Student: How does the starting design sit? It is a nanobody against a flagellar and swarming motility protein.

Target: MMTYHSSFIKRGYITLQLKFEDANVFVNGDYIVAVKDKGKDGSIVEMTSGQMYYVKETPEKILELLRKLYG

Starting nanobody: QVQLQESGGGTVQPGGSLKLSCSAAPELAGRILLMGWFRQAPGQEREFVAGIFTDSGSTYYADSVKGRFTISRDNAMNAVYLQMNSVKAEDTAVYYCAALDVDKTSSGGDGFDYWGQGTQVTVSS

A model of the two together, with the target as the first chain:
Amino acid sequence: MMTYHSSFIKRGYITLQLKFEDANVFVNGDYIVAVKDKGKDGSIVEMTSGQMYYVKETPEKILELLRKLYG
Amino acid sequence: QVQLQESGGGTVQPGGSLKLSCSAAPELAGRILLMGWFRQAPGQEREFVAGIFTDSGSTYYADSVKGRFTISRDNAMNAVYLQMNSVKAEDTAVYYCAALDVDKTSSGGDGFDYWGQGTQVTVSS
Repeated sequence: MMTYHSSFIKRGYITLQLKFEDANVFVNGDYIVAVKDKGKDGSIVEMTSGQMYYVKETPEKILELLRKLYG
Repeated sequence: QVQLQESGGGTVQPGGSLKLSCSAAPELAGRILLMGWFRQAPGQEREFVAGIFTDSGSTYYADSVKGRFTISRDNAMNAVYLQMNSVKAEDTAVYYCAALDVDKTSSGGDGFDYWGQGTQVTVSS
């Protein structure tokens, strides 16, 4: 039974809801540089590429999603 | 002092085109993360129209305007534009320019920090 337990590599994608479009974005958590707090309006997520997303999730919710992936 | 100033509003016939402009005051240079347009028709809530991130250039549009409106930015002039094509009667509204500050955590309205006074667009035959 030493088959592939080591092959279960955690992957860091989370799903976030865009603030101003009726759509989701899937972001790799390994590539998030910053999560900027916008209070009741959610967050701005900055990626290493410079790409930014305005999302409905609060910073606390985003941290919770990331902990589920890595923790 | 006016932080955001809209121009270019007016009357346009259905199917026509109009271009709105918004310039941000010099003191906002380097502080704006996202600029955009909202609109409000009488008796309706203010709704998002289009937005553009200043650094990445990524654009976002309300479903009701996709394919008809184009947002663009002139970083050197600290300005954004809304090209309105194939306009419809439902596009009649006051159009507001709005900007999101890179560092503010509180939001004063609809997720944006600075607001213009608005410019009227009227689509009529």

Tutor: It lies across the target's strands and adjoining loops. Binder Leu33 and Phe53 rest on target Ile44 and Met52, while binder Phe38, Phe48 and Phe112 gather around target Phe20. CDR2 and CDR3 add hydrogen bonds, many involving backbone. Numbering is sequential along each chain, not an antibody scheme. All structures and binding effects here are computed, not measured.

Student: Binder Asp113 in CDR3 grazes target Lys38. Is p.Asp113Phe predicted to bind more tightly or more loosely?

Tutor: More loosely, with no reliable pose. Removing a negative charge near that lysine may be the cost.

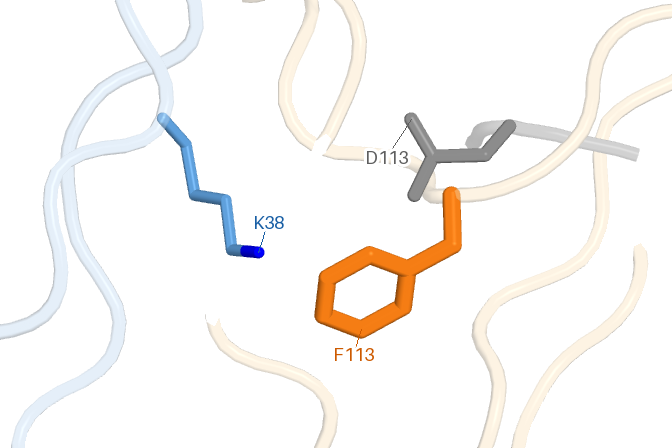
p.Asp113Phe beside target Lys38, with the old side chain gray, the new one orange and target residues blue. In every panel, a dashed line is a polar contact in that particular model; some don't hold up in repeat predictions, and the text doesn't count them.

Student: Binder Leu34 in CDR1 rests against target Tyr54. Is binding diminished in p.Leu34Val?

Tutor: Yes, predicted binding falls, and the placement becomes uncertain. Valine may be too short to reach the target.

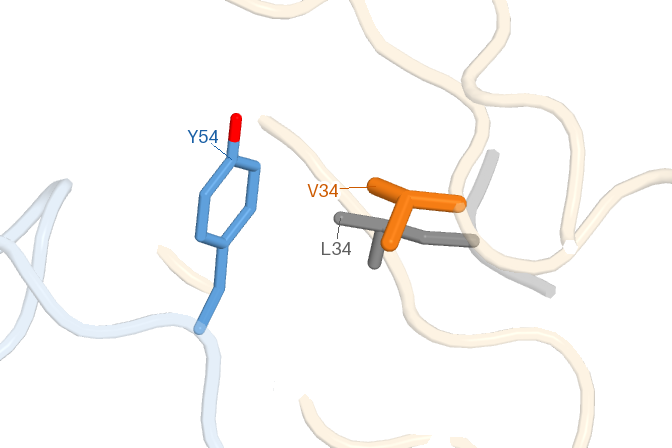
p.Leu34Val with target Tyr54.

Student: The backbone of binder Gly111 in CDR3 hydrogen-bonds to target Tyr54. Is binding lost with p.Gly111Ser?

Tutor: Predicted binding declines, with no dependable pose. Even a small side chain might crowd this spot or disfavor a backbone shape that glycine allows.

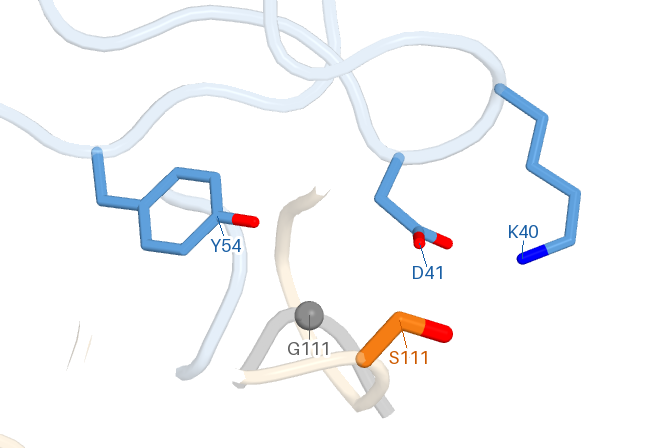
p.Gly111Ser with target Lys40, Asp41 and Tyr54.

Student: How does binding shift, if at all, with p.Phe53Tyr, at the CDR2 ring lying on target Ile44 and Met52?

Tutor: Downward in the prediction, leaving the pose unsettled. The added hydroxyl probably suits that greasy patch poorly.

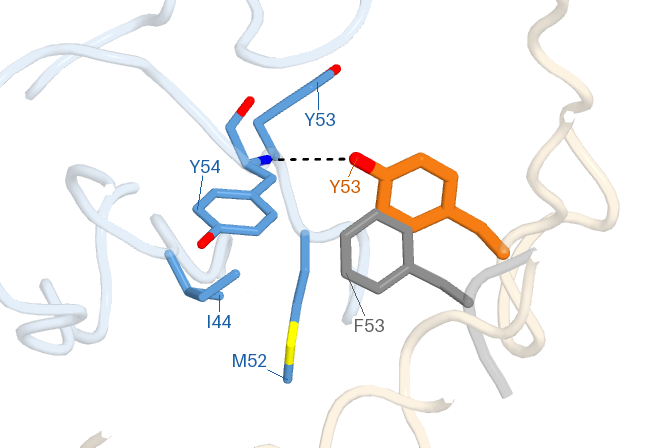
p.Phe53Tyr with target Ile44, Met52, Tyr53 and Tyr54.

Student: Next come p.Leu33His, p.Phe53Asn, p.Tyr60Leu and p.Gly111Leu together. The first two positions cover target Ile44 and Met52. Binder Tyr60 meets target Leu18, Glu21 and the Met52 backbone, and binder Gly111 bonds to target Tyr54. True or false: this mutant binds less well.

Tutor: True, as predicted, and no clear pose emerges. Polar groups on the hydrophobic patch could hurt, though no single mutation can be blamed.

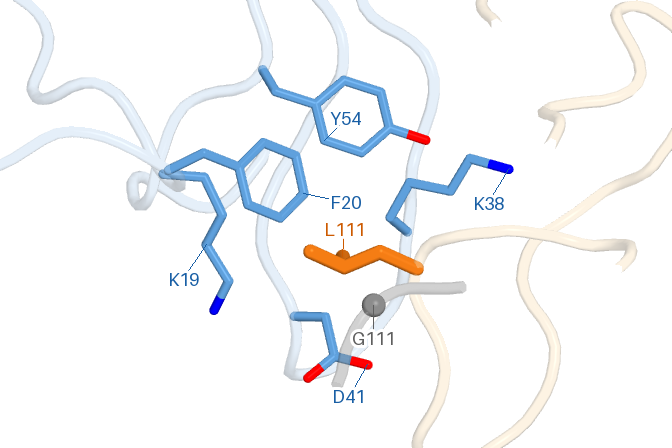
p.Gly111Leu with target Lys19, Phe20, Lys38, Asp41 and Tyr54.

Student: What of p.Gly30Ser, p.Ser56Ala, p.Val102Ala and p.Lys104Ile? Binder Gly30 has no lasting contact, Ser56 brushes target Gly50 and Gln51, and binder Val102 brushes target Lys36. Binder Lys104 bonds through its backbone to target Lys38. Tighter or looser?

Tutor: Predicted tighter, so this becomes the working design. Contacts hardly change: binder Ala56 slips away from target Gln51, and binder Ile104 keeps the backbone bond. Removing a positive charge near target lysines might help, but that mutation isn't isolated.

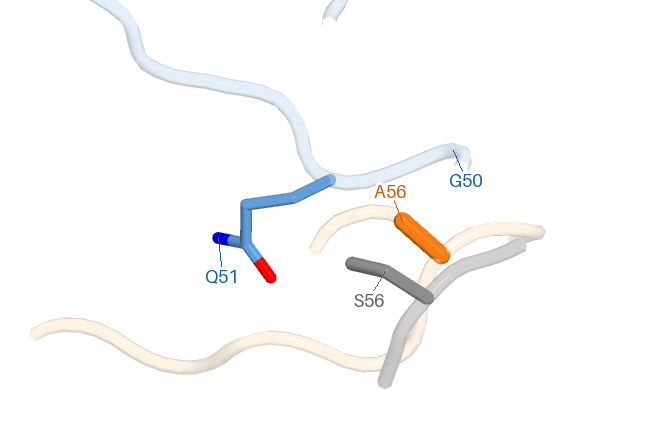
p.Ser56Ala with target Gly50 and Gln51.

Student: Now p.Leu33Phe, p.Tyr60Arg, p.Ser107Asp and p.Phe112Tyr. Binder Leu33 and Tyr60 sit as before, Ser107 skims target Asp41, and binder Phe112 leans on target Phe20. Is binding diminished?

Tutor: Yes, sharply in the prediction, with no trustworthy pose. Disturbed packing or repulsion from target Asp41 could each contribute.

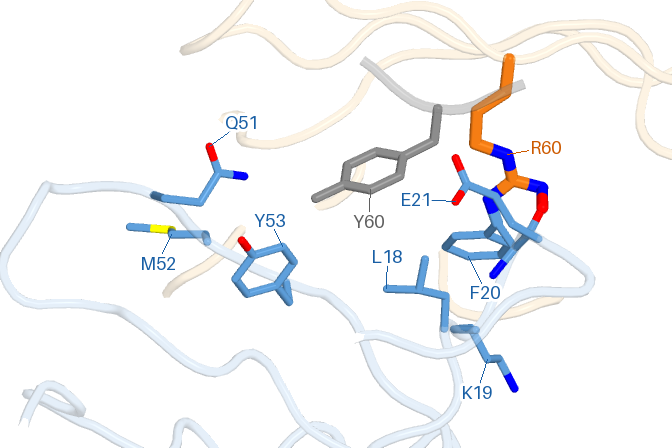
p.Tyr60Arg with target Leu18, Lys19, Phe20, Glu21, Gln51, Met52 and Tyr53.

Student: Binder Ser106 in CDR3 only just reaches target Lys38. Is binding lost with p.Ser106Ile?

Tutor: Predicted binding drops, and the pose is uncertain. So faint a contact explains little, though a branched side chain might disturb the loop.

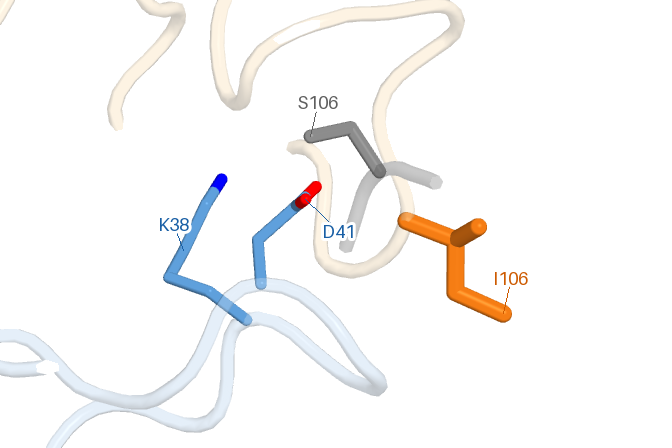
p.Ser106Ile laid onto the earlier design's pose, with target Lys38 and Asp41.

Student: Binder Phe53 now touches target Ile44, Met52 and Tyr53. How does binding shift with p.Phe53Asn alone?

Tutor: Far downward, the prediction says, without a settled pose. Together with the tyrosine mutant, this suggests the patch favors a large, wholly nonpolar side chain.

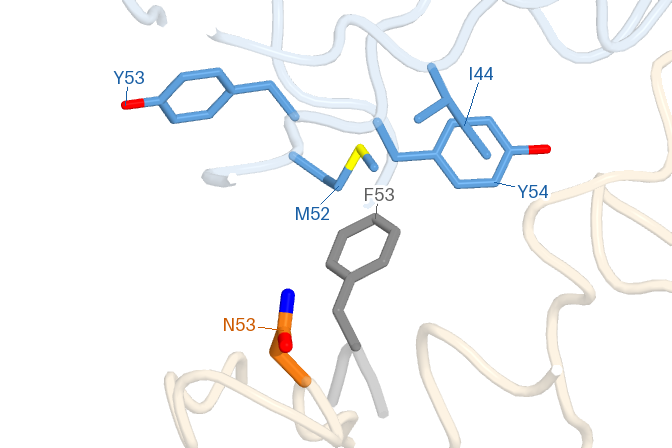
p.Phe53Asn with target Ile44, Met52, Tyr53 and Tyr54.

Student: Take p.Asp55Arg, p.Ser58Asn and p.Leu100Val. Binder Asp55 has no stable partner, and Ser58 hydrogen-bonds to target Gln51. Binder Leu100 presses on target Lys38, Ile44 and Tyr54. True or false: binding weakens.

Tutor: False; predicted binding is much stronger, making this the working design. Binder Asn58 lies against target Gln51 and bonds to the target's Met52 backbone. Binder Val100 touches its predecessor's partners only lightly, and Arg55 finds none. The new bond or reduced crowding might help, but the credit can't be divided.

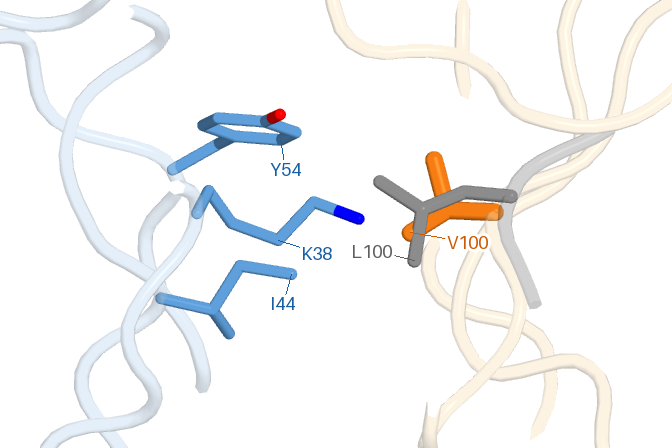
p.Leu100Val with target Lys38, Ile44 and Tyr54.

Student: Back to binder Leu34, against target Tyr54. Is p.Leu34Met tighter or looser?

Tutor: Tighter by prediction, and it is carried into the working design. The methionine contacts target Phe20 instead. Since valine fared worse, reach and flexibility probably matter here.

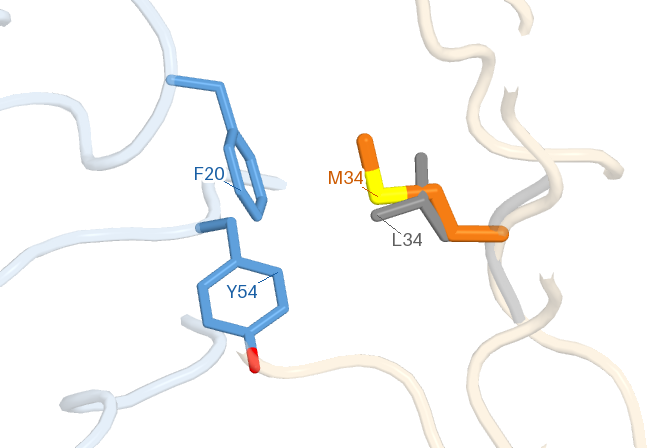
p.Leu34Met with target Phe20 and Tyr54.

Student: Consider p.Phe53Tyr, p.Ala56Gln, p.Asn58Glu and p.Ser107Phe. Binder Phe53 now spans target Ile44 and Met52 through Tyr54. Binder Ala56 skims target Gly50 through Met52, binder Asn58 meets target Gln51 and Met52, and binder Ser107 has no regular contact. Is binding diminished?

Tutor: Yes, greatly in the prediction, with no credible pose. The tyrosine was unfavorable alone, and glutamate cannot normally donate a hydrogen bond as asparagine can, but their shares are unknown.

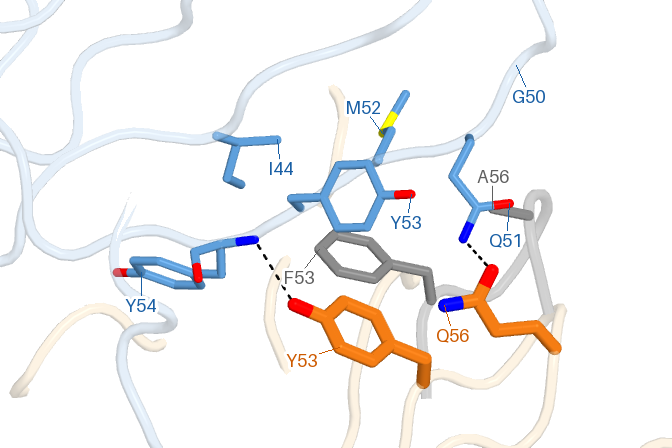
p.Phe53Tyr and p.Ala56Gln with target Ile44, Gly50, Gln51, Met52, Tyr53 and Tyr54.

Student: Binder Thr54 in CDR2 makes no consistent contact. Is binding lost with p.Thr54Leu?

Tutor: No, predicted binding is about preserved, and the working design stands. Leucine finds no partner either, which probably explains the tolerance, although binder Phe53 loses touch with target Tyr54.

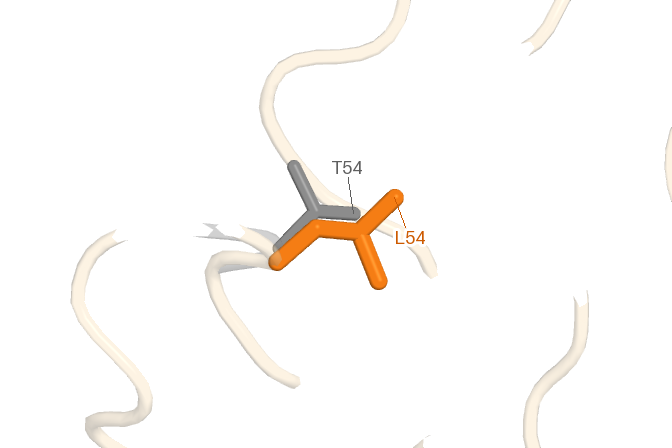
p.Thr54Leu, with no target residue close enough to draw.

Student: How does binding shift with p.Tyr60Leu, p.Val100Thr and p.Asp113Pro? Binder Tyr60 still meets target Leu18, Glu21 and Met52. Binder Val100 grazes target Lys38, Ile44 and Tyr54, while binder Asp113 now forms a salt bridge with that lysine.

Tutor: Steeply downward, as modelled. Binder Leu60 rests on target Phe20 and Glu21 but loses the hydrogen bond, and binder Pro113 gives up the salt bridge. Target Lys38 bonds to binder Thr100 and the Asp101 and Asp103 backbones, releasing Ile104. These replacements apparently fail to compensate.

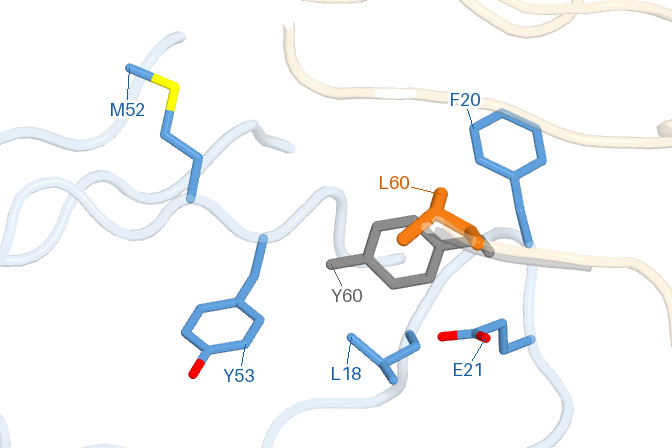
p.Tyr60Leu with target Leu18, Phe20, Glu21, Met52 and Tyr53.

Student: Next are p.Phe53Met, p.Val100Gly and p.Gly111Met. Binder Phe53 covers the patch around target Met52, binder Val100 keeps its light contacts, and Gly111 bonds to target Asp41 and Tyr54. True or false: binding weakens.

Tutor: True; the predicted loss is large and the pose unresolved. Losing the ring or crowding the glycine site would fit the earlier single mutants.

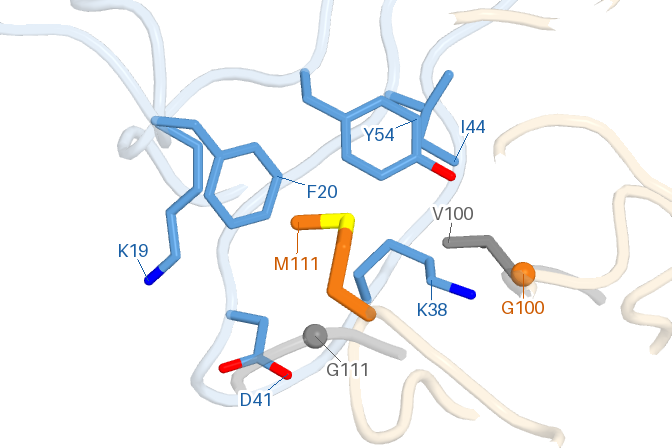
p.Gly111Met and p.Val100Gly with target Lys19, Phe20, Lys38, Asp41, Ile44 and Tyr54.

Student: What about p.Asp110Glu, p.Gly111Val and p.Phe112Tyr, all in CDR3? Binder Asp110 brushes target Lys19, Phe20 and Asp41, binder Gly111 makes those backbone bonds, and Phe112 leans on target Phe20. Tighter or looser?

Tutor: Predicted far looser, with no firm placement. Replacing the glycine is a plausible cause, given the serine mutant, but the other mutations may contribute.

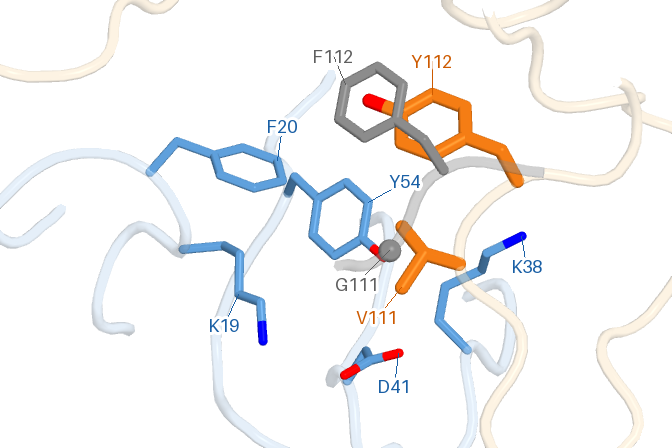
p.Gly111Val and p.Phe112Tyr with target Lys19, Phe20, Lys38, Asp41 and Tyr54.

Student: Now p.Thr59His, p.Tyr60His and p.Phe112Ala. Binder Thr59 grazes target Glu21, binder Tyr60 bonds to the target's Met52 backbone, and binder Phe112 contacts target Phe20. Is binding diminished?

Tutor: Yes, in the prediction. Binder His59 still grazes target Glu21. Binder His60 keeps the packing against target Leu18 and Glu21 but bonds to Glu21 instead of Met52. Binder Ala112 loses contact, and Phe53 leaves target Ile44. Lost hydrophobic packing may outweigh gains elsewhere, such as binder Phe38 meeting target Phe20.

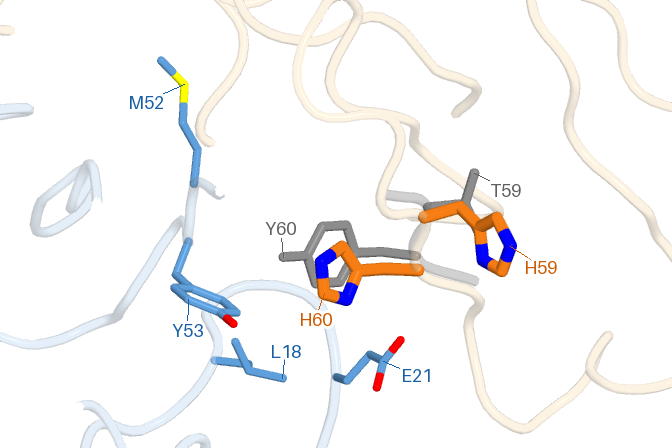
p.Tyr60His and p.Thr59His with target Leu18, Glu21, Met52 and Tyr53.

Student: Is binding lost with p.Ser30Gly, p.Asn58Ser and p.Ile104Leu? Binder Ser30 has no lasting contact, Asn58 meets target Gln51 and Met52, and binder Ile104's backbone bonds to target Lys38.

Tutor: No, predicted binding roughly holds, and the working design stays. Binder Ser58 bonds to target Gln51 again, binder Leu104 only skims target Asp37 and Lys38, and binder Gly30 remains out of contact. Binder Met34 also leaves target Phe20. So neither that contact nor asparagine's backbone bond seems indispensable.

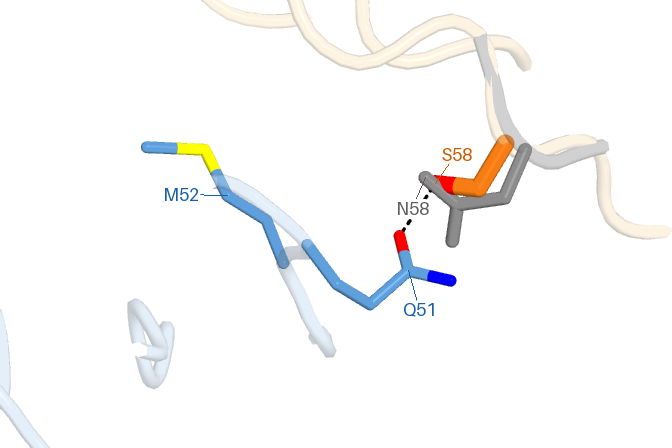
p.Asn58Ser with target Gln51 and Met52.

Student: How does binding shift with p.Asp110Thr, where the binder brushes target Lys19, Phe20 and Asp41?

Tutor: It hardly shifts in the prediction, so the mutation isn't kept. Threonine makes the same faint contacts, suggesting the charge is dispensable. New bonds from binder Thr105 to target Gly39, and binder Ser107 to target Lys38 and Asp41, bring no evident gain.

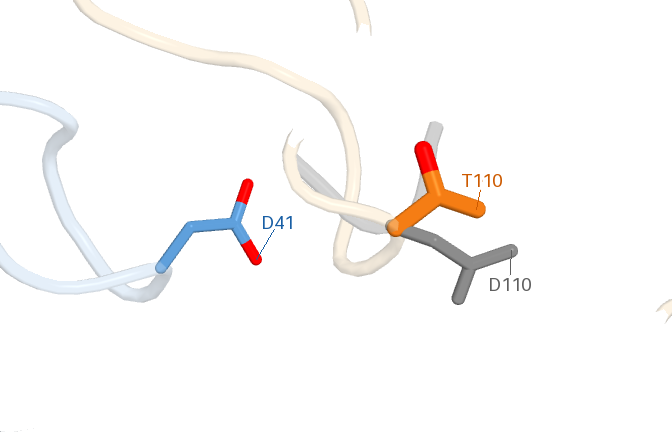
p.Asp110Thr with target Asp41.

Student: Which design comes out best?

Tutor: The one carrying p.Gly30Ser, p.Leu34Met, p.Asp55Arg, p.Ser56Ala, p.Ser58Asn, p.Leu100Val, p.Val102Ala and p.Lys104Ile. It is predicted to bind far better than the start, with moderate confidence in its interface.

Final nanobody: QVQLQESGGGTVQPGGSLKLSCSAAPELASRILMMGWFRQAPGQEREFVAGIFTRAGNTYYADSVKGRFTISRDNAMNAVYLQMNSVKAEDTAVYYCAAVDADITSSGGDGFDYWGQGTQVTVSS

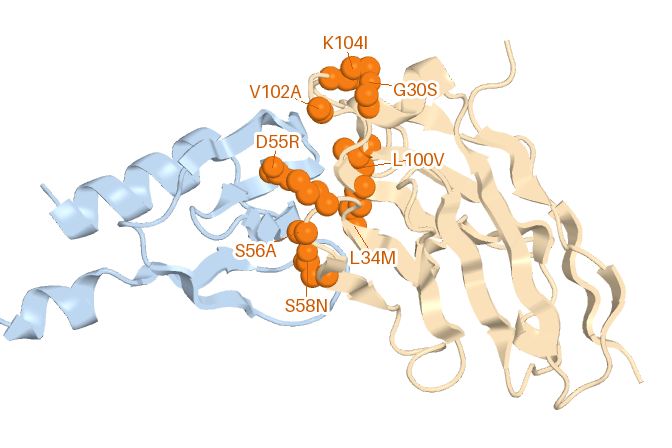
The final complex, with the target pale blue, the binder pale orange and side chains differing from the start as orange spheres.

Student: What does this target want from a binder?

Tutor: The predictions favor nonpolar cover on two patches. Around target Ile44 and Met52, that means binder Phe53, with Leu33 alongside. At target Phe20, it means binder Phe48, Phe112 and a long, flexible Met34. They favor binder Gly111 for backbone bonds to target Asp41 and Tyr54, and an acidic binder Asp113 by target Lys38. Binder Tyr60 supplies both a ring and a bond to the target's Met52 backbone, though, like Leu33 and Phe112, it was only changed alongside other residues.

Binder positions 54 and 110 tolerate the substitutions tried, and 58 appears to accept serine or asparagine. The predictions argue against polar groups at binder position 53, any side chain at 111, valine at 34, and bulky hydrophobic residues at 106 or 113.